# Designing a minibinder against a Vibrio DUF695 protein

The target is a DUF695 domain-containing protein from Vibrio, possibly one domain of a longer chain, and the binder is a 71-residue miniprotein.

Target sequence: MSLNLEETAWSIAQGRTPEYKFEIRFRQFKEKPPTTEYGQRLNIFWEMSDVLSNGFPNKSELDKLHDFENRLIEAVENDEFSIMSMVLTGNGERELVFHTPDPQEFVSRLSSMPQEQVPYPIQINLNEDPEWDYYFDEISNIRGA

Starting binder: VRRRRARRRSRFGFEEVEEEVEINGILISLGPGIRLDELLDAFPDDVEVIYRGERMPAAEAKRRAREEAAR

Here is the predicted structure of the unmutated complex.
């Protein structure tokens, strides 16, 4: 199967916990994605500084997020090295979910892309996820709500 | 041993973390099967990291991680 990210679509779902509401933007794949080849998952958590009372970013924070996300996507996804599957927003945090064959190369690209004077307010989890359980479990829960 | 706290939150819980390192102000948490020494190959040897509560060059953290993996 060839990887055709430009032919995938994005969908939006909204939900809530007892404490806050959240939004999930998620990629829809026409064919089963190559989960084994892209079997290493990175969760990138951005901690927001400028948050509206509902837990979502204000304009200033959204501008910072857009700049970071565009740089990162250009660095790690435009050549199909990685696949971004979801973006989760709420409670003063945005989570980007990427899948890659090579997390060391991913982190190298993240470190080499344009930086700001202040470090990006991110934390990163790295996990093996050769079936994309994180993505498919989340999609299942969206539809089971 | 160092695989301690489950982080990170999803809507549905936490994932196991086997190791952590802080590089350039970024905390990176490694789940099972991810080797810290291989991750650190992506960084210059003289970059300062925080590994197991100690500041050290990436080269030293890499060396310690390889020694532990060999056990």
């Amino acid at each position: 199967m060839s990887l055709n990210l430009e032919e995938t679509a994005w969908s939006i779902a909204q939900g809530r916990t007892p404490e806050y509401k959240f939004e999930i933007r998620f990629r829809q794949f026409k064919e089963k994605p190559p989960t084994t080849e892209y079997g290493q998952r990175l969760n990138i958590f951005w901690e927001m500084s400028d948050v509206l009372s509902n837990g979502f970013p204000n304009k200033s924070e959204l501008d910072k997020l857009h700049d970071f996300e565009n740089r990162l996507i250009e660095a790690v996804e435009n050549d199909e090295f990685s696949i971004m599957s979801m973006v989760l927003t709420g409670n003063g945090e945005r989570e980007l979910v990427f899948h890659t064959p090579d997390p060391q190369e991913f982190v190298s690209r993240l470190s080499s892309m344009p930086q700001e004077q202040v470090p990006y307010p991110i934390q990163i989890n790295l996990n093996e996820d050769p079936e994309w359980d994180y993505y498919f479990d989340e999609i299942s829960n969206i539809r089971g709500a | 041993v160092r695989r301690r706290r489950a982080r990170r939150r999803s809507r549905f819980g936490f994932e196991e973390v086997e190791e952590e390192v802080e590089i350039n102000g970024i905390l990176i948490s490694l789940g099972p099967g991810i080797r810290l020494d291989e991750l650190l190959d992506a960084f210059p040897d003289d970059v300062e990291v925080i590994y197991r509560g100690e500041r050290m060059p990436a080269a030293e953290a890499k060396r310690r991680a390889r020694e532990e993996a060999a056990r």

The site centers on a target strand running from I122 to E128. Neighboring strands supply target residues R41, F45, L88 and E93, while helices contribute Q104 and V107 at one side and Y134 to N141 at the other. The binder's third strand lies along the central target strand, paired with it through backbone hydrogen bonds.

All structures here are models, so every effect on binding is a prediction, not a measurement. Each design applies one or more swaps to the best sequence so far, called the incumbent, and is compared with it.

## 1. E15I

Binder E15, on the second strand, forms a salt bridge with target R41 and a hydrogen bond with target N127. Isoleucine here is predicted to be deleterious. The pose shifts, and I15 packs against target N43, F45, N125 and Y134. That packing apparently cannot repay the loss of the polar pairings, which a hydrocarbon side chain cannot make. The starting binder remains the incumbent.

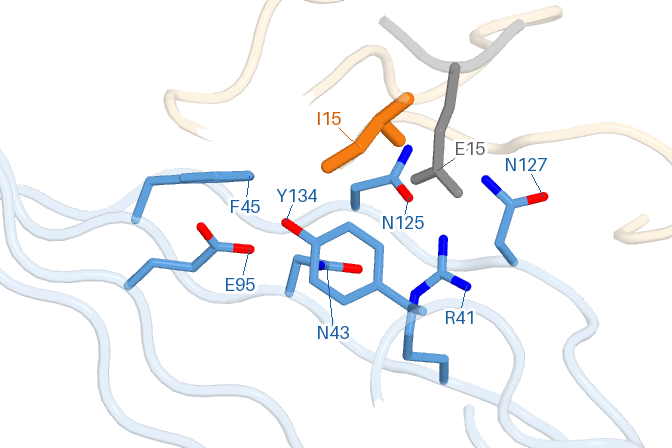
E15I with target R41, F45, N127 and Y134; in the close-ups, the old side chain is gray, the new one orange and target residues blue. Each close-up shows one of several predicted models, with close polar atoms joined by dashes; the text counts only contacts that most of the models share.

## 2. E16R/L30M

Binder E16 only grazes target N127, while L30, on the third strand, rests against target L126. The pair of swaps is predicted to be neutral and is not kept. Although the pose moves, R16 still grazes N127 and M30 still meets L126. Probably the charge reversal is too peripheral to matter, and methionine supplies a hydrophobic surface much like leucine's.

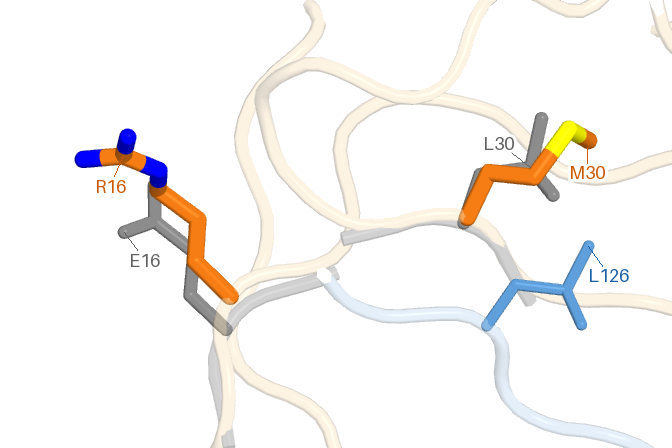
L30M and E16R, with target L126.

## 3. I26W/G31I

Binder I26 packs against target I122 and I124 at one end of the paired strand. G31, in the loop at the other end, makes a backbone hydrogen bond with target L126. The result is a large predicted loss, and the design is dropped. No reliable docked arrangement emerges. Tryptophan may be too bulky, or isoleucine may prevent a backbone conformation open to glycine; the two effects cannot be separated.

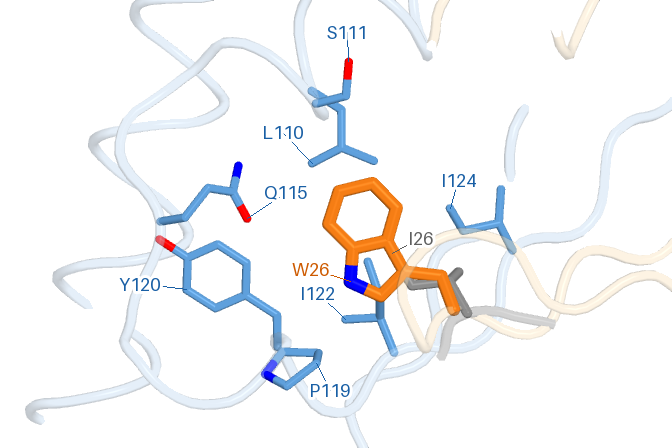
I26W, with target residues including L110, Y120, I122 and I124.

## 4. R11K

Binder R11 sits in a loop and has only a glancing contact with target N141. Lysine is predicted to be tolerated, scoring about level with the incumbent, which stays. K11 lies against target L88, and binder F12 picks up target Y134. Both arginine and lysine are long and positively charged, which may explain why the exchange matters little.

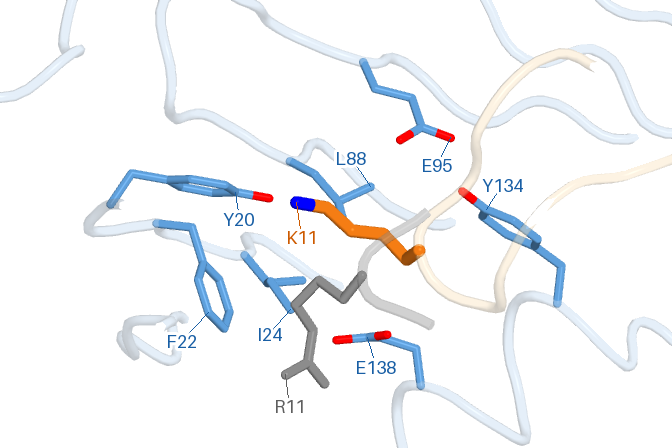
R11K, with target residues including L88, E95, Y134 and E138.

## 5. E15L/S29T

Binder E15 engages target R41 and N127, and S29 pairs through its backbone with target I124 and L126. This design scores below the incumbent and is set aside. In a shifted pose, L15 finds the same patch as I15 did. T29 keeps the strand pairing and adds hydrogen bonds to target N125 and the I124 backbone. The missing glutamate is the likelier cause, given design 1, although threonine's own effect is not isolated.

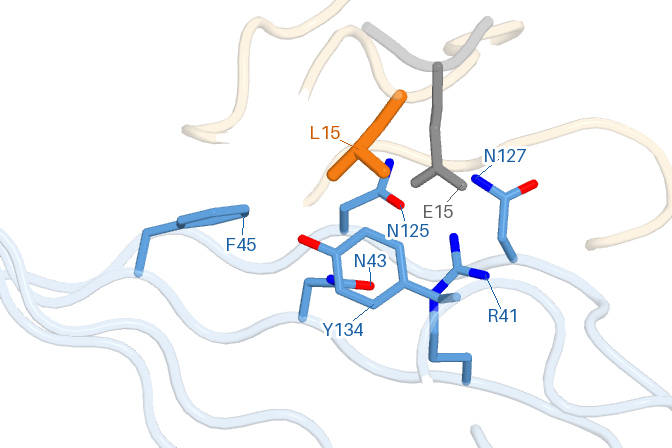
E15L, with target R41, N43, F45, N125, N127 and Y134.

## 6. S29N/G33I

Binder S29 lies within the paired strand, bonded to the backbone of target I124 and L126; loop residue G33 only brushes target E128. These swaps are predicted to destabilize the complex severely and are discarded. The model cannot place the binder with confidence. Asparagine is generally a poor strand former, and a branched residue restricts a loop far more than glycine does, so either could be responsible.

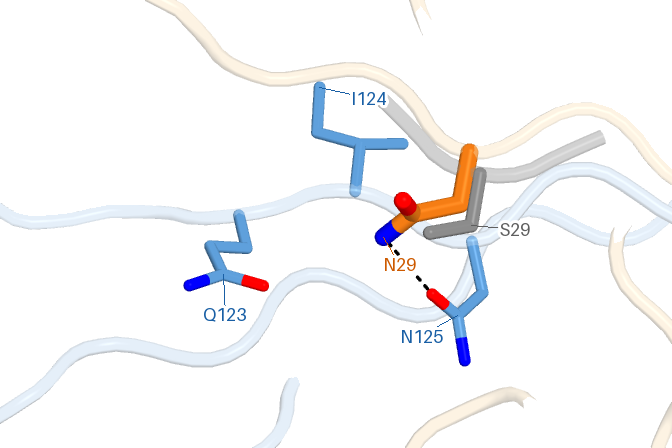
S29N, with target Q123, I124 and N125.

## 7. E16N

Binder E16 lies on the second strand, just within reach of target N127. Asparagine brings a predicted loss, so glutamate stays. N16 is equally peripheral, but the pose shifts and binder E15 loses its hydrogen bond to N127. Removing the negative charge is an unlikely explanation, since arginine was tolerated in design 2. Asparagine may instead unsettle the strand that positions E15.

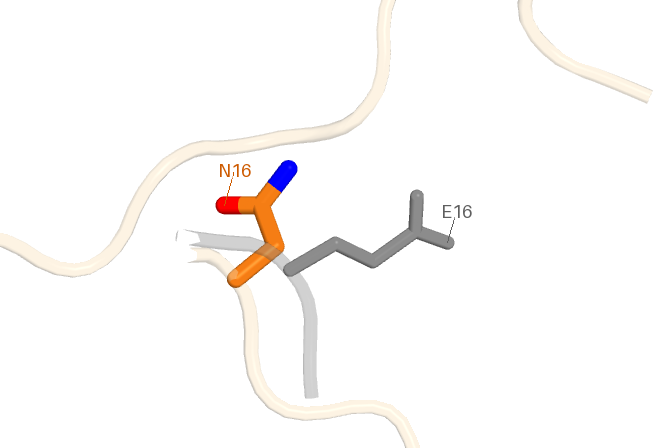
E16N, with no target residue near enough to be drawn.

## 8. L27S

Binder L27 packs its side chain against target Q123 and bonds through its backbone to target I124. Serine is predicted to be damaging and is not retained. The backbone bond survives, but the packing on Q123 disappears, and binder I28 and L39 lose contact with target L126. A small polar residue probably supports the strand less well than leucine.

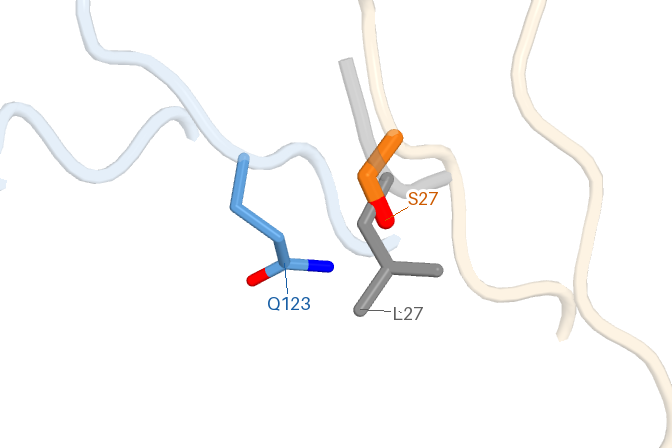
L27S, with target Q123.

## 9. F43Y

Binder F43, in the loop after the helix, packs against target V107. Tyrosine is predicted to be beneficial, and this design becomes the incumbent. The ring still meets V107, the pose adjusts, and binder R11 settles against target L88. Tyrosine preserves the aromatic surface while adding a hydroxyl that may suit a partly exposed position. No hydrogen bond from that hydroxyl to the target appears, so the contacts do not fully explain the gain.

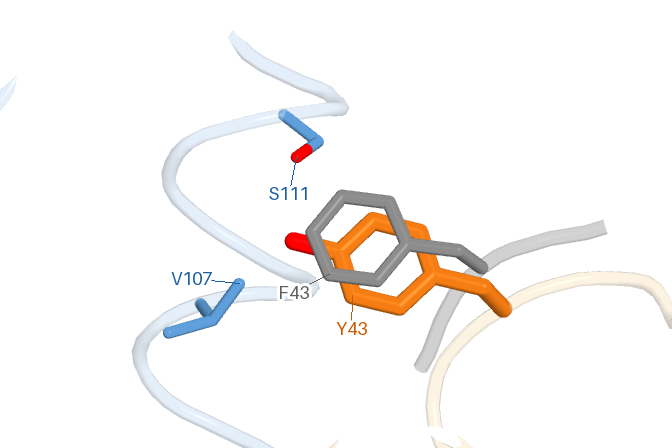
F43Y, with target V107 and S111.

## 10. I34G/E38D

Binder loop residue I34 packs against target L126 and N127, and helix residue E38 makes slight contact with target Q104. The design scores far below the incumbent and is rejected. D38 gains a backbone hydrogen bond to Q104, but G34 holds no steady contact. Binder I28 and L39 also leave L126, and R11 leaves target L88. Removing the isoleucine plausibly dismantles the hydrophobic cluster around L126, though aspartate may contribute to the loss.

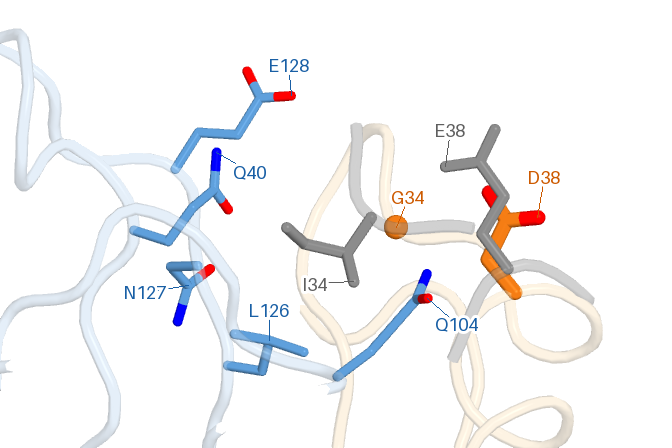
I34G and E38D, with target Q104, L126, N127 and E128.

## 11. L27E

The side chain of binder L27 lies against target Q123, beside its backbone bond to target I124. With glutamate, the design scores below the incumbent, and leucine is kept. E27 retains the backbone bond and hydrogen-bonds to Q123, while binder R11 loses target L88. Taken with serine, this suggests that nonpolar packing serves position 27 better than a polar group, even beside a polar target residue.

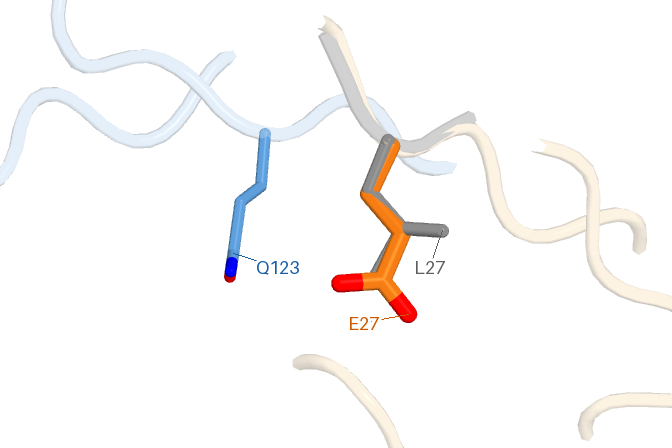
L27E, with target Q123.

## 12. I28E

Binder I28, in the middle of the paired strand, packs against target I124 and L126. Glutamate is predicted to be severely damaging, and the incumbent stands. No dependable pose is found. The likely reason is that a carboxylate among these hydrophobic side chains would give up its surrounding water without gaining a charged partner.

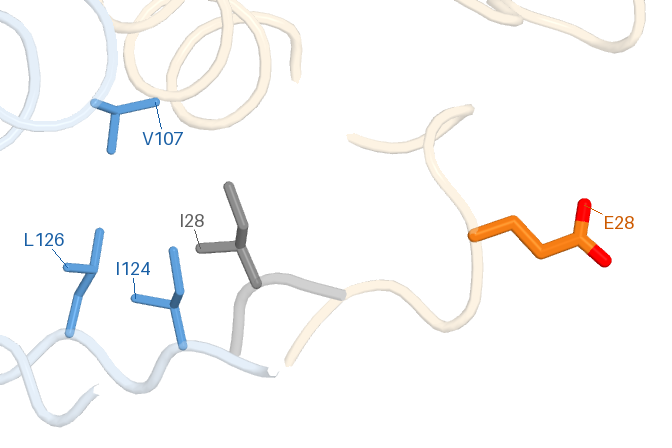
I28E, laid onto the incumbent's pose, with target V107, I124 and L126.

## 13. R8K/A42N

Binder R8, on the first strand, packs against target F45, Q123 and N125, forms a salt bridge with target E93 and hydrogen-bonds to Q123. Binder A42, on the helix, touches target Q104. Together the swaps are predicted to be deleterious and are not adopted. K8 keeps only the hydrogen bond. N42 still meets Q104, but binder L39 moves from target L126 toward Q104. Lysine lacks arginine's broad, flat guanidinium group, which may explain its lost contacts, though either swap could account for the outcome.

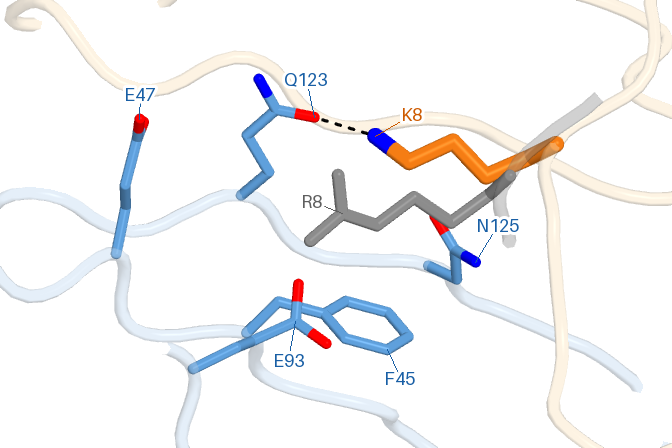
R8K, with target F45, E47, E93, Q123 and N125.

## 14. P32G/G33E

Binder P32 and G33 belong to the loop after the paired strand; both skim target E128, and P32 also skims target N127. A large predicted loss follows, leaving the incumbent in place. G32 still skims N127 and E33 packs against E128, while binder E15 loses its bond to N127 and binder I28 loses target I124. Exchanging a rigid proline and a flexible glycine may reshape the turn, and placing glutamate beside glutamate may add repulsion.

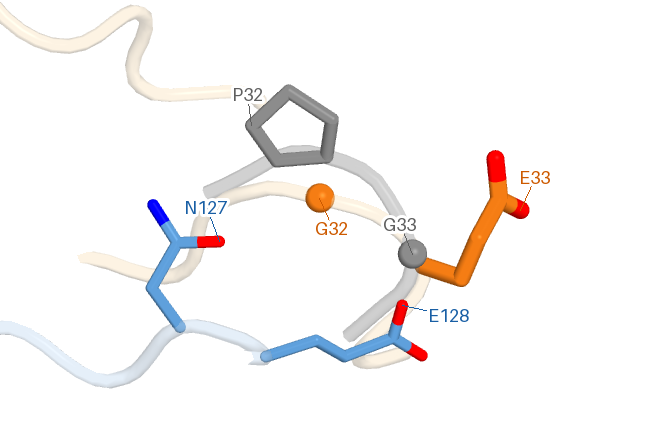
G33E and P32G, with target N127 and E128.

## 15. E38I/L39I

On the binder helix, E38 lightly touches target Q104, and L39 packs against target V107 and L126. The pair is predicted to be advantageous and joins Y43 in the new incumbent. I38 packs against Q104 and makes a backbone hydrogen bond with it. I39 keeps L126 and trades V107 for target P103. The branched nonpolar side chains probably fit this part of the target helix more closely, but neither swap can be credited alone.

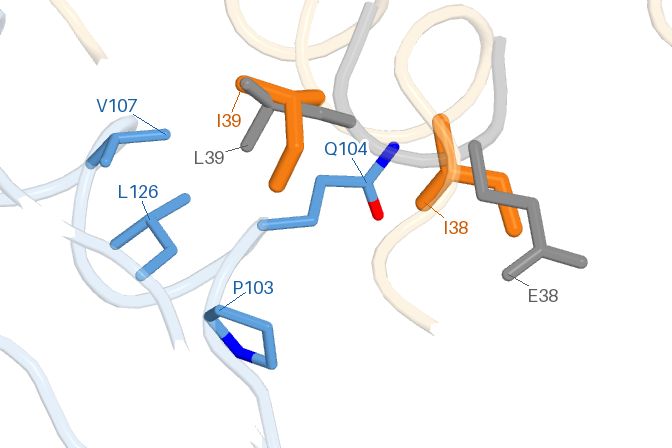
L39I and E38I, with target P103, Q104, V107 and L126.

## 16. I28L/Y43S

Binder I28 contacts target I124 and L126, and binder Y43 covers target V107. This combination is predicted to destabilize the complex greatly and is not carried forward. L28 keeps L126 but exchanges I124 for V107, and S43 has no lasting contact with the target. Losing the aromatic ring is a plausible cause, as is the altered fit of leucine, which branches farther from the backbone than isoleucine.

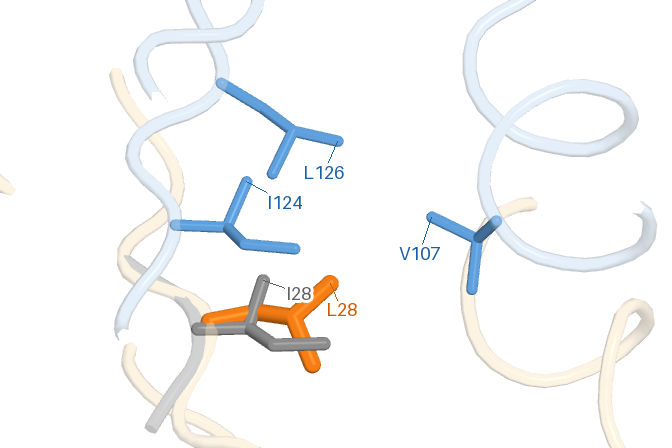
I28L, with target V107, I124 and L126.

## 17. E15L

In the incumbent, binder E15 still pairs with target R41 and N127. Leucine alone gives a predicted loss, so the incumbent is unchanged. L15 packs against target N43, F45, N125 and Y134, and binder E16 gains backbone hydrogen bonds to N125 and N127. As in designs 1 and 5, the new contacts seem unable to replace glutamate's salt bridge and hydrogen bond.

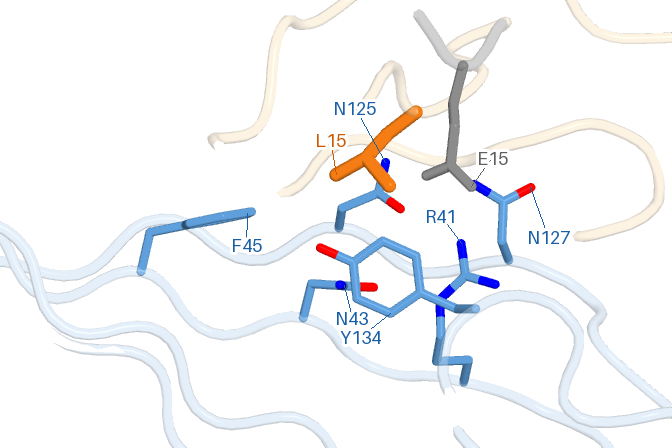
E15L, with target R41, N43, F45, N125, N127 and Y134.

## The final design

The best binder is design 15, which carries E38I/L39I/F43Y. It scores far above the starting binder, and its interface is modeled with confidence.

Final binder: VRRRRARRRSRFGFEEVEEEVEINGILISLGPGIRLDIILDAYPDDVEVIYRGERMPAAEAKRRAREEAAR

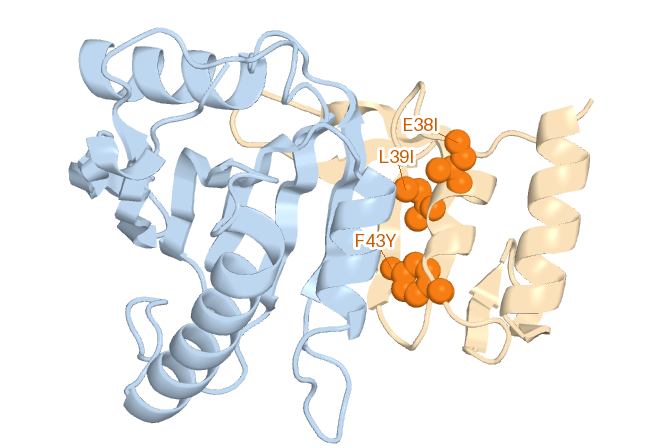
The final complex, with the target pale blue, the binder pale orange and the side chains that differ from the start as orange spheres.

## What this target wants

The predictions favor a binder strand that pairs with the backbone of target I124 and L126 through binder positions 27, 29 and 31. Hydrophobic side chains surround that pairing: binder I26 and I28 cover target I122 and I124, while I28, L30, I34 and I39 gather around target L126. Position 27 prefers leucine to serine or glutamate, and position 30 appears to accept methionine.

Against the target helix, the models favor isoleucines at binder positions 38 and 39, tested as a pair, and an aromatic ring at 43 on target V107, with tyrosine ahead of phenylalanine. On the polar side, they favor binder E15 facing target R41 and N127. Binder R8, paired with target E93, is probably worth keeping too, whereas position 11 accepts either arginine or lysine.

The predictions argue against a charge at binder position 28, isoleucine or leucine at 15, and asparagine at 16. Paired swaps also warn, with less certainty about the cause, against enlarging I26, stripping the side chains at 34 or 43, and altering the G31, P32, G33 turn.